The target is a calcineurin-like phosphoesterase domain-containing protein from Sphingobacteriaceae: MKRRDLIKSLGVTAGTIALSSVAQASVAAPIKKALKIAHITDVHIRPEHNAVARFKKCLEMIKKDKVDLILNGGDSIYAADYDNITKDRVEQQWACWNESVQVVKGIPMHHVLGNHDMWWQGKDDELGGKAGVLKMLQMEHNYYSFDNNGWHFIMLDSNHPTNPGMLDDEQWNWFVQDVQKNSQDKPTLIMSHYPLLSCTGIVDNKPDFRGPFKVSGSYNHLDIMKFIDVFNKNKNIKLCLSGHIHLLDKVWYNDVAYLCNGATSGFWWEPGDDGKSAYKQTVPGYSLLNLYEDGSFEHEYIKYEAV

The starting design is a minibinder of 75 residues: MLPPFESEEEKLGFERRFAQRIEEMKRSGRSSDEEMRAVAESFIRQLEERGSLDEESIELAQRMLEEAGVEFKVN

Structure prediction before any mutation:
Amino acid sequence: MKRRDLIKSLGVTAGTIALSSVAQASVAAPIKKALKIAHITDVHIRPEHNAVARFKKCLEMIKKDKVDLILNGGDSIYAADYDNITKDRVEQQWACWNESVQVVKGIPMHHVLGNHDMWWQGKDDELGGKAGVLKMLQMEHNYYSFDNNGWHFIMLDSNHPTNPGMLDDEQWNWFVQDVQKNSQDKPTLIMSHYPLLSCTGIVDNKPDFRGPFKVSGSYNHLDIMKFIDVFNKNKNIKLCLSGHIHLLDKVWYNDVAYLCNGATSGFWWEPGDDGKSAYKQTVPGYSLLNLYEDGSFEHEYIKYEAV
Amino acid sequence: MLPPFESEEEKLGFERRFAQRIEEMKRSGRSSDEEMRAVAESFIRQLEERGSLDEESIELAQRMLEEAGVEFKVN
Repeated sequence: MKRRDLIKSLGVTAGTIALSSVAQASVAAPIKKALKIAHITDVHIRPEHNAVARFKKCLEMIKKDKVDLILNGGDSIYAADYDNITKDRVEQQWACWNESVQVVKGIPMHHVLGNHDMWWQGKDDELGGKAGVLKMLQMEHNYYSFDNNGWHFIMLDSNHPTNPGMLDDEQWNWFVQDVQKNSQDKPTLIMSHYPLLSCTGIVDNKPDFRGPFKVSGSYNHLDIMKFIDVFNKNKNIKLCLSGHIHLLDKVWYNDVAYLCNGATSGFWWEPGDDGKSAYKQTVPGYSLLNLYEDGSFEHEYIKYEAV
Repeated sequence: MLPPFESEEEKLGFERRFAQRIEEMKRSGRSSDEEMRAVAESFIRQLEERGSLDEESIELAQRMLEEAGVEFKVN
């Protein structure tokens, strides 16, 4: 038999060399890390409940993690979209944000808009609407993309004028063009406030004994099927980050990872949210992501002390 | 007096934010029935002040409170 005879021939002197060479030849070089990212979301910062000091503690942990970049998933302030909210209250919330993020000055931060960030009743004021959020977060546009260390990043605005999570036609057309023009040879990360795909809406329900689980249309992107069509044609798109639900899951669907992250605030910093059981399933935290040059990544949800 | 909505899109956005608020309050388990009623009453009052209250908006408020297990009647 040729295989046995070949092994015997190599084994006299080359057997040790061949076995050593085969073992050494199977050792691959380590995949090089491109960046380390912190993902915070649903900070809902406010003056009450010692939230600024508690958020600063979280940011000190992120600073010690020595991340290259912070991605902020929206709902940065407590809420500006409630009716009857005053300009003074909106200003207080942004002041809390500005004070807190000084802890991580010098670390680049990118943002998306959350549904609670916009002060709709002040639409003619400099702090009103989406424009007010862009001003306070120093954003040039409500959706955009950028490159960093061989990765492409797409920041989406989930806040459709009439639907919960959805891109309007203008943003959709921009997104398709950005994928085709700017991302096609790079591993790509997408961030949106609303999950593109998540199972958290299923677990946040009470099932009917004989009926289907009812998932609210306000929890997920309504246009997920359009995204899936794009992702099927563009395999360089690797992962999607989101928040909004204040619950944690990780979904793998057709070669794309969807990471819905827990809220940094837990339940809006409320008393009795000890971060362990106060709102059932997910403690306050943030995520660390190690992104690799080959488009692989590692993800860890970091729980920090709340209250 | 609140100004009229500038578009149907603005009214639908207002209604959606109300519905999301009630869902969040229910989900928290920390809101009382009285607090949820107050939000729904404010929603109805603001629609009325803007001249935009209709049967569909009333039905939305009643449905959201019913799904939260809270008794709510307009009028």

The site is built almost entirely from target loops, which mix aromatic side chains such as Y82, W120, Y194 and F267 with polar and charged ones such as D83, N115, K123, N163 and D204. The binder lays its first helix across them, with support from the flanking loops and its second helix. Every residue numbered above 75 belongs to the target, and the rest named here are the binder's. All structures and effects come from a predictive model, and real binding may differ. Each design is made from, and compared with, the best one so far, called the template.

Carrying E6D/L12F/E24K, the binder is predicted to bind less well than the template. Beforehand, E6 forms a salt bridge with target K123, L12 rests on T162, and E24 hydrogen bonds to H116 while lying against W268. Afterwards the binder cannot be placed reliably. The charge reversal at 24 is a reasonable suspect, since lysine cannot accept a hydrogen bond as glutamate can, but the three effects cannot be separated.

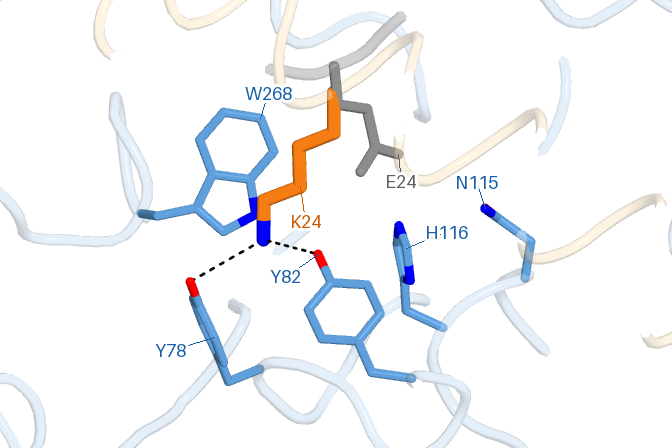
E24K is shown with target Y82, H116 and W268, the old side chain in gray, the new one in orange and the target's residues in blue. Each close-up shows one of several predicted models, with close polar atoms joined by dashes; a bond that most other predictions lack is treated as absent in the text.

The expected consequence of E9F is weakened binding. E9 lies against target T162 in the template, and with phenylalanine there no dependable pose emerges. A bulky, nonpolar ring may be a poor substitute for a flexible acid beside this small polar residue.

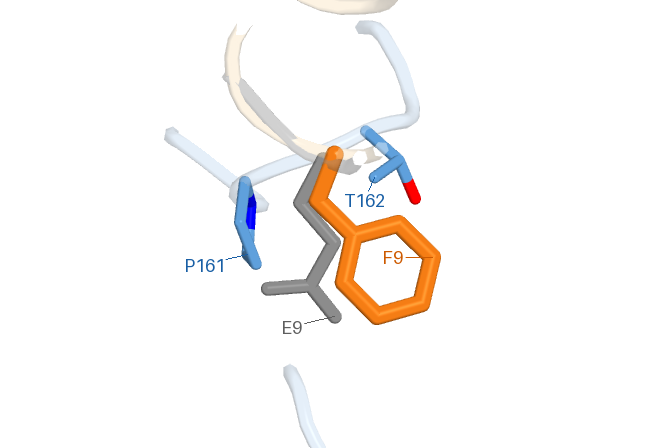
E9F is laid onto the template's pose beside target P161 and T162.

The computed outcome of Q46N for engagement of the target is essentially no change. Q46, on the second helix, packs against target D83, which the shorter asparagine only grazes. That packing seems to contribute little, and the template stays as it is.

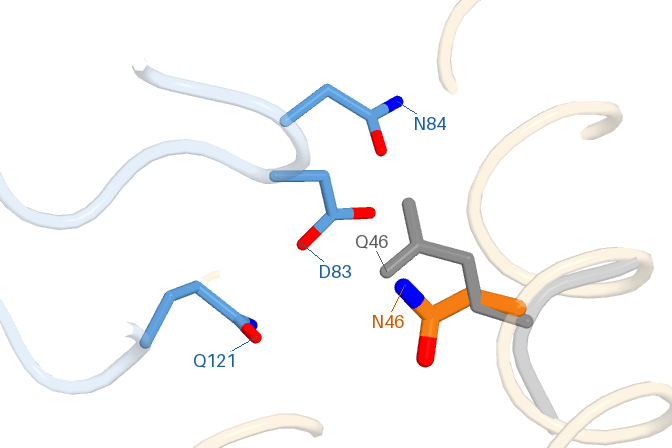
Q46N is shown with target D83, N84 and Q121.

E9R/L12P/R21E likely disfavors complex formation, according to the prediction. In the template, E9 and L12 both meet target T162 and R21 lies against Y82; the new design has no well-defined placement. It reverses two charges and puts a proline, which cannot donate a backbone hydrogen bond, into the main binding helix. Any of these could be responsible.

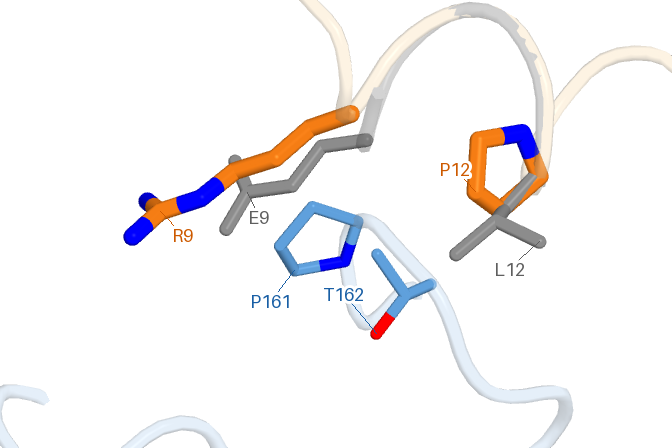
E9R and L12P are overlaid on the template's pose near target P161 and T162.

Flagging E6Q/R50S/E67Q: as modelled, probably looser than the template. E6Q removes the charge that pairs with target K123, whereas R50 only brushes Q121 and E67, on the third helix, has no lasting contact. Losing the salt bridge is the most direct explanation, though the new pose is too uncertain to confirm it and the other replacements may contribute.

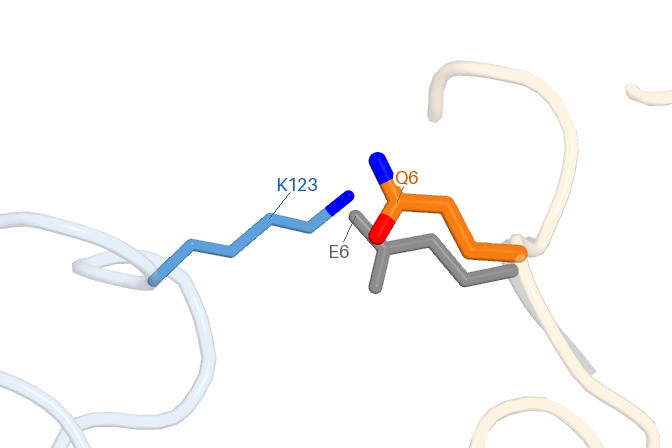
E6Q is shown with target K123.

With R21A in place, the modelled binder appears to underperform the template. Alanine removes the long side chain that lies against target Y82, and the binder no longer settles into a clear position. Arginine suits an aromatic neighbor through its flat, positively charged end, and this lone replacement suggests that the contact matters.

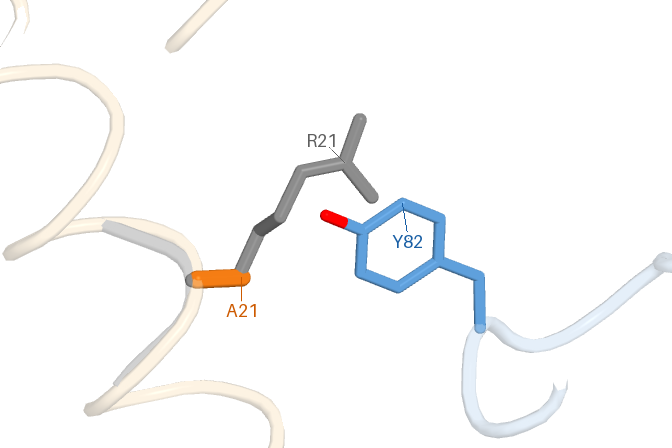
R21A is superimposed on the template's pose next to target Y82.

Carrying R17M/E24K/R30E, the binder is impaired in predicted binding relative to the template. The original residues span much of the site: R17 contacts target D81 and W120, E24 bonds to H116, and R30 lies on F267 while bonding to the backbone of P271. No trustworthy pose remains. E24K has now appeared in two losing designs, but with other replacements each time, so its share is unknown.

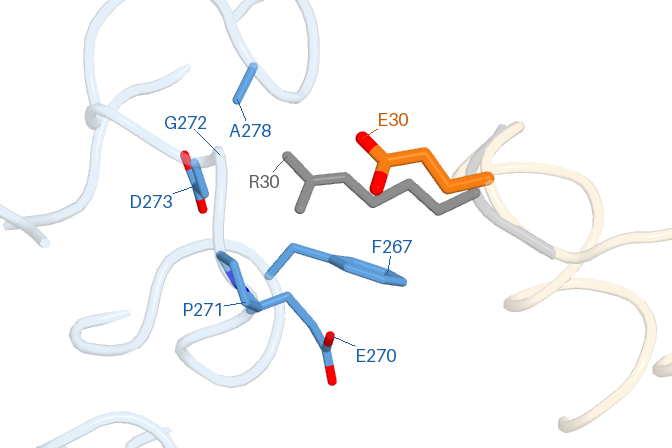
R30E is laid onto the template's pose among target F267, E270, P271, G272 and D273.

The expected consequence of E6D/R16F/Q46N is greatly strengthened binding. D6 keeps the salt bridge to target K123, and N46 only skims D83 and Q121. F16 retains the arginine's contacts with N163 and P164 and adds S218, while neighboring R17 gains packing and a hydrogen bond with N163. A ring against proline is a favorable pairing, and Q46N alone is neutral, so R16F is the likeliest contributor, although no design isolates it. This becomes the template, with all three replacements carried forward.

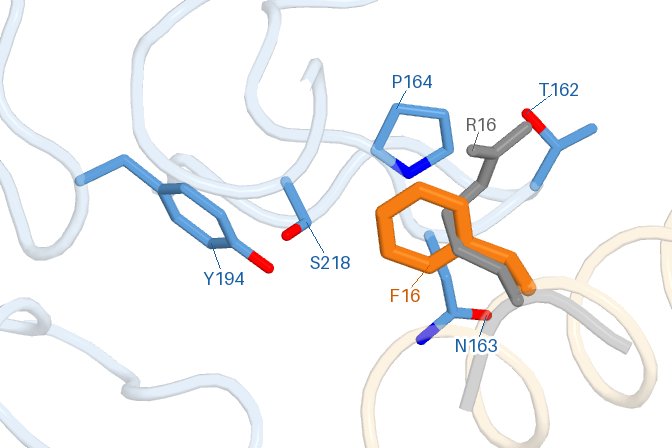
R16F is shown with target N163, P164, Y194 and S218.

The computed outcome of R17Y/Q20T/F43A for engagement of the target is a large loss. In the template, R17 touches target D81 and W120 and bonds to N163, Q20 bonds to N115 and Y194, and F43 has only slight contact with D83. The design cannot be positioned with confidence. Disrupted hydrogen bonding at the center of the helix is a plausible cause, and removing the ring at 43 might also unsettle the binder's own fold.

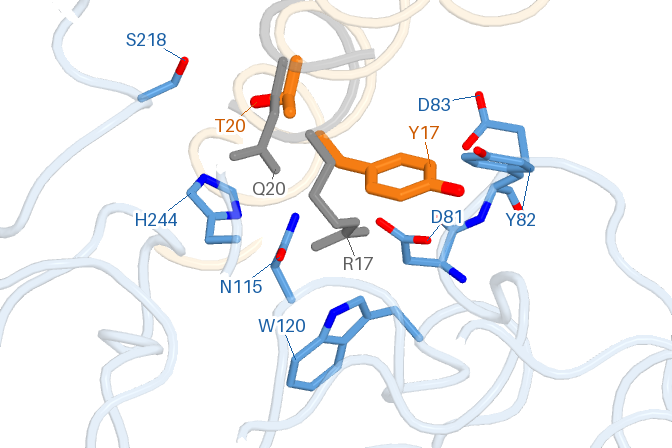
R17Y and Q20T are overlaid on the template's pose with target D81, N115, W120 and S218.

M1K is predicted to favor complex formation. Neither methionine nor lysine makes a steady contact with the target from this terminal position. Binder E9 picks up packing against target P161, but the contacts do not really explain the gain. K1 joins the template.

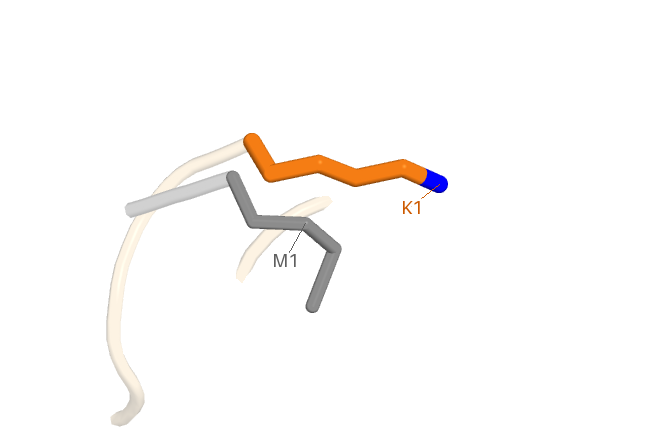
M1K is shown with no target residue near enough to draw.

Flagging F14A: as modelled, probably tighter than the template. F14 lies against target D83, and alanine gives up that contact. Elsewhere, binder N46 now hydrogen bonds to D83, S42 bonds to N84, and R30 forms a salt bridge with D273. Removing a large nonpolar ring from beside an acid may let the second helix bring more suitable polar partners to this loop. A14 is carried into the template.

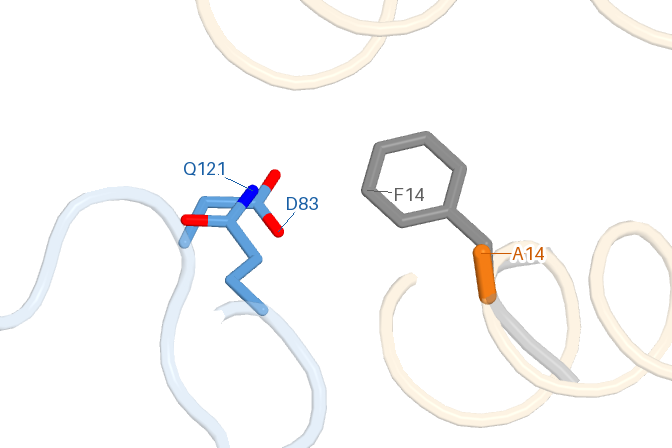
F14A is shown with target D83 and Q121.

With E41D in place, the binder appears to match the template in predicted binding. Neither acid holds a contact with the target. A hydrogen bond appears between binder N46 and target N84 without any clear benefit, so E41 stays.

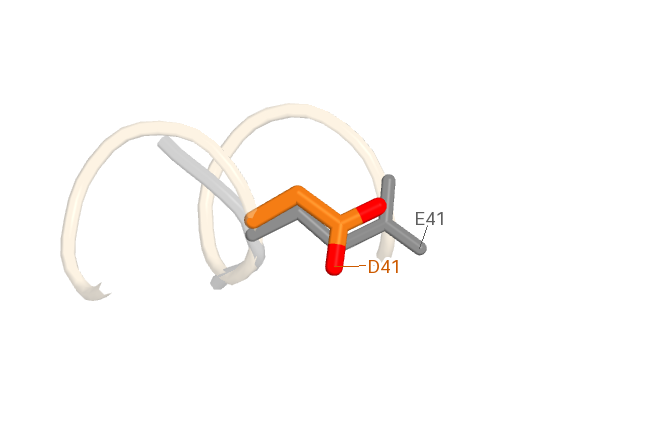
E41D is shown with no target residue within drawing range.

Carrying E9H/R17W/Q20Y, the binder is expected to be severely impaired relative to the template. The replaced residues supply packing on target T162 and W120 and hydrogen bonds to N163, N115 and Y194, and no reliable pose is found without them. Rigid rings may fit badly where flexible polar side chains reach between loops, though the blame cannot be divided among the three.

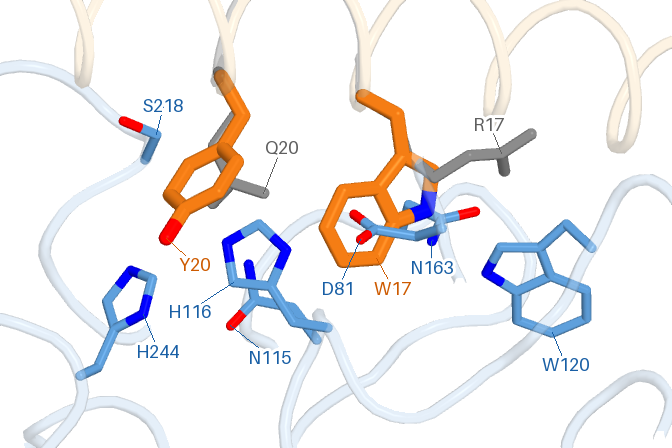
Q20Y and R17W are superimposed on the template's pose near target N115, H116, W120 and N163.

The predicted consequence of G13Y/E23P/R27Y is much weaker binding. G13 lightly touches target T162 and N163, and E23 bonds to S216 and S218. R27 pairs with D204, packs against Y219, I245 and Y279, and bonds to the backbone of I245. The new placement is unresolved. Crowding at 13, a helix-distorting proline at 23 and loss of the charge at 27 are all credible causes.

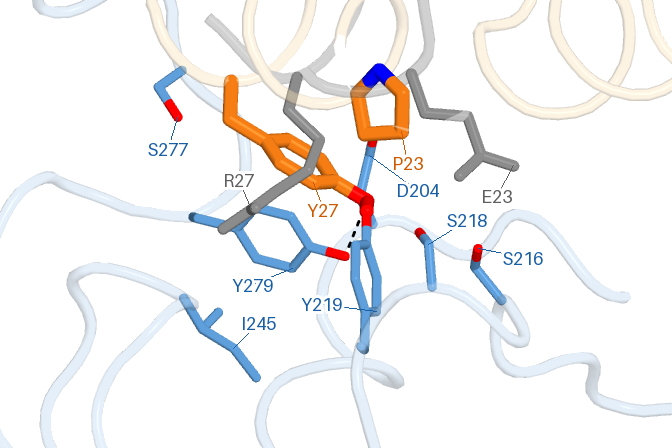
R27Y and E23P are shown with target D204, S216, S218, Y219, I245 and Y279.

The computed outcome of L12H/F16H/Q20T for engagement of the target is a loss. H12 still rests on target T162. H16 keeps P164 and bonds to the backbone of T162, but gives up the phenylalanine's packing on N163 and S218. T20 scarcely reaches N115 and S218, and the glutamine's hydrogen bonds are gone. Binder R17 also shifts from N163 to D81. The new bond at 16 apparently cannot offset these combined losses.

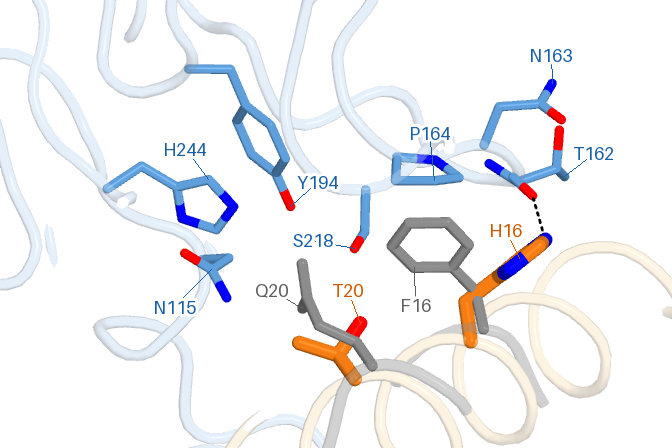
F16H and Q20T are shown with target N115, T162, N163, P164, Y194 and S218.

Q20I likely disfavors formation of the modelled complex. Isoleucine keeps the packing on target S218 but cannot hydrogen bond to N115 or Y194. Binder F16 and R17 both lose N163, with R17 again contacting D81. As a lone replacement, it suggests that the glutamine's amide both makes useful bonds and helps hold its neighbors in position.

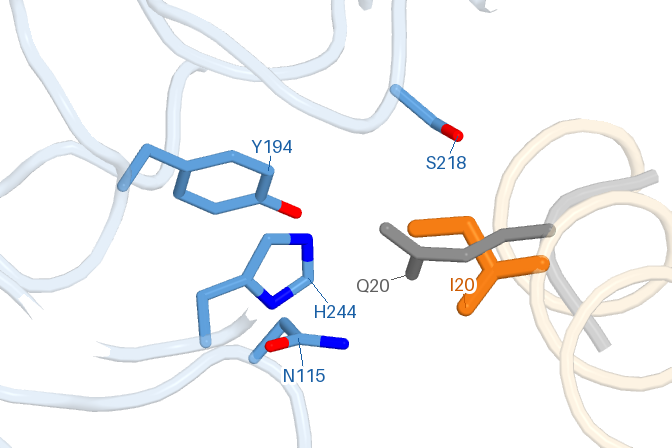
Q20I is shown with target N115, Y194, S218 and H244.

Flagging E9L: by prediction, probably far looser than the template. Leucine still lies against target T162, yet binder R17 loses its packing and hydrogen bond with N163, and Q20 loses its contact with S218. The local contact does not account for so large a drop. Taken with E9F, it suggests that a nonpolar residue here disturbs how the helix sits.

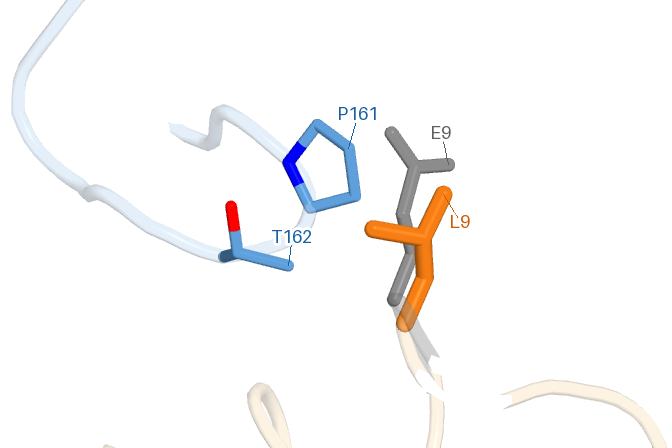
E9L is shown with target P161 and T162.

The best design overall carries M1K/E6D/F14A/R16F/Q46N, has a confidently modelled interface, and is predicted to bind far better than the start: KLPPFDSEEEKLGAEFRFAQRIEEMKRSGRSSDEEMRAVAESFIRNLEERGSLDEESIELAQRMLEEAGVEFKVN

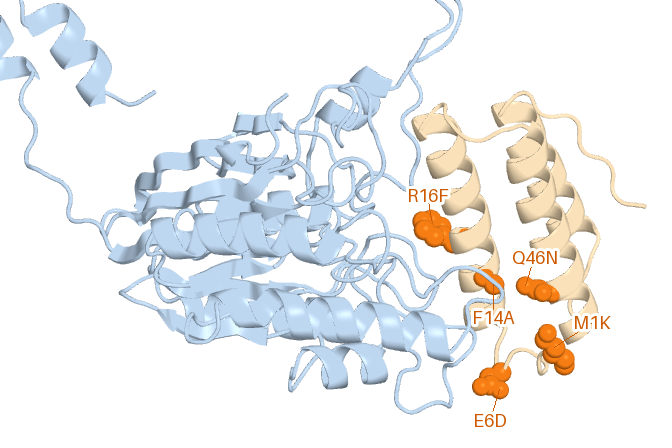
The whole final complex is shown with the target in pale blue, the binder in pale orange, and the side chains of M1K/E6D/F14A/R16F/Q46N as orange spheres.

Against this target, the predictions favor a largely polar first helix with a phenylalanine at 16, lying on target N163, P164 and S218. Lone replacements give the clearest support to glutamate at 9 beside T162, glutamine at 20 bonding to N115 and Y194, and arginine at 21 against Y82. They also favor alanine over phenylalanine at 14, with binder S42 and N46 then bonding to target N84 and D83. Lysine at 1 helps for reasons the contacts leave open.

The case for F16 rests on contacts and grouped replacements, as does that for the remaining anchors: an acid at 6 for target K123, R17 for W120 and N163, E23 for S216 and S218, E24 for H116, R27 for D204 and the nearby tyrosines, and R30 for F267 and D273. The predictions argue against nonpolar replacements at 9 and 20 and against truncating R21. Less directly, they also count against rings at 17 and 27, charge reversals at the interface, and proline in the first helix.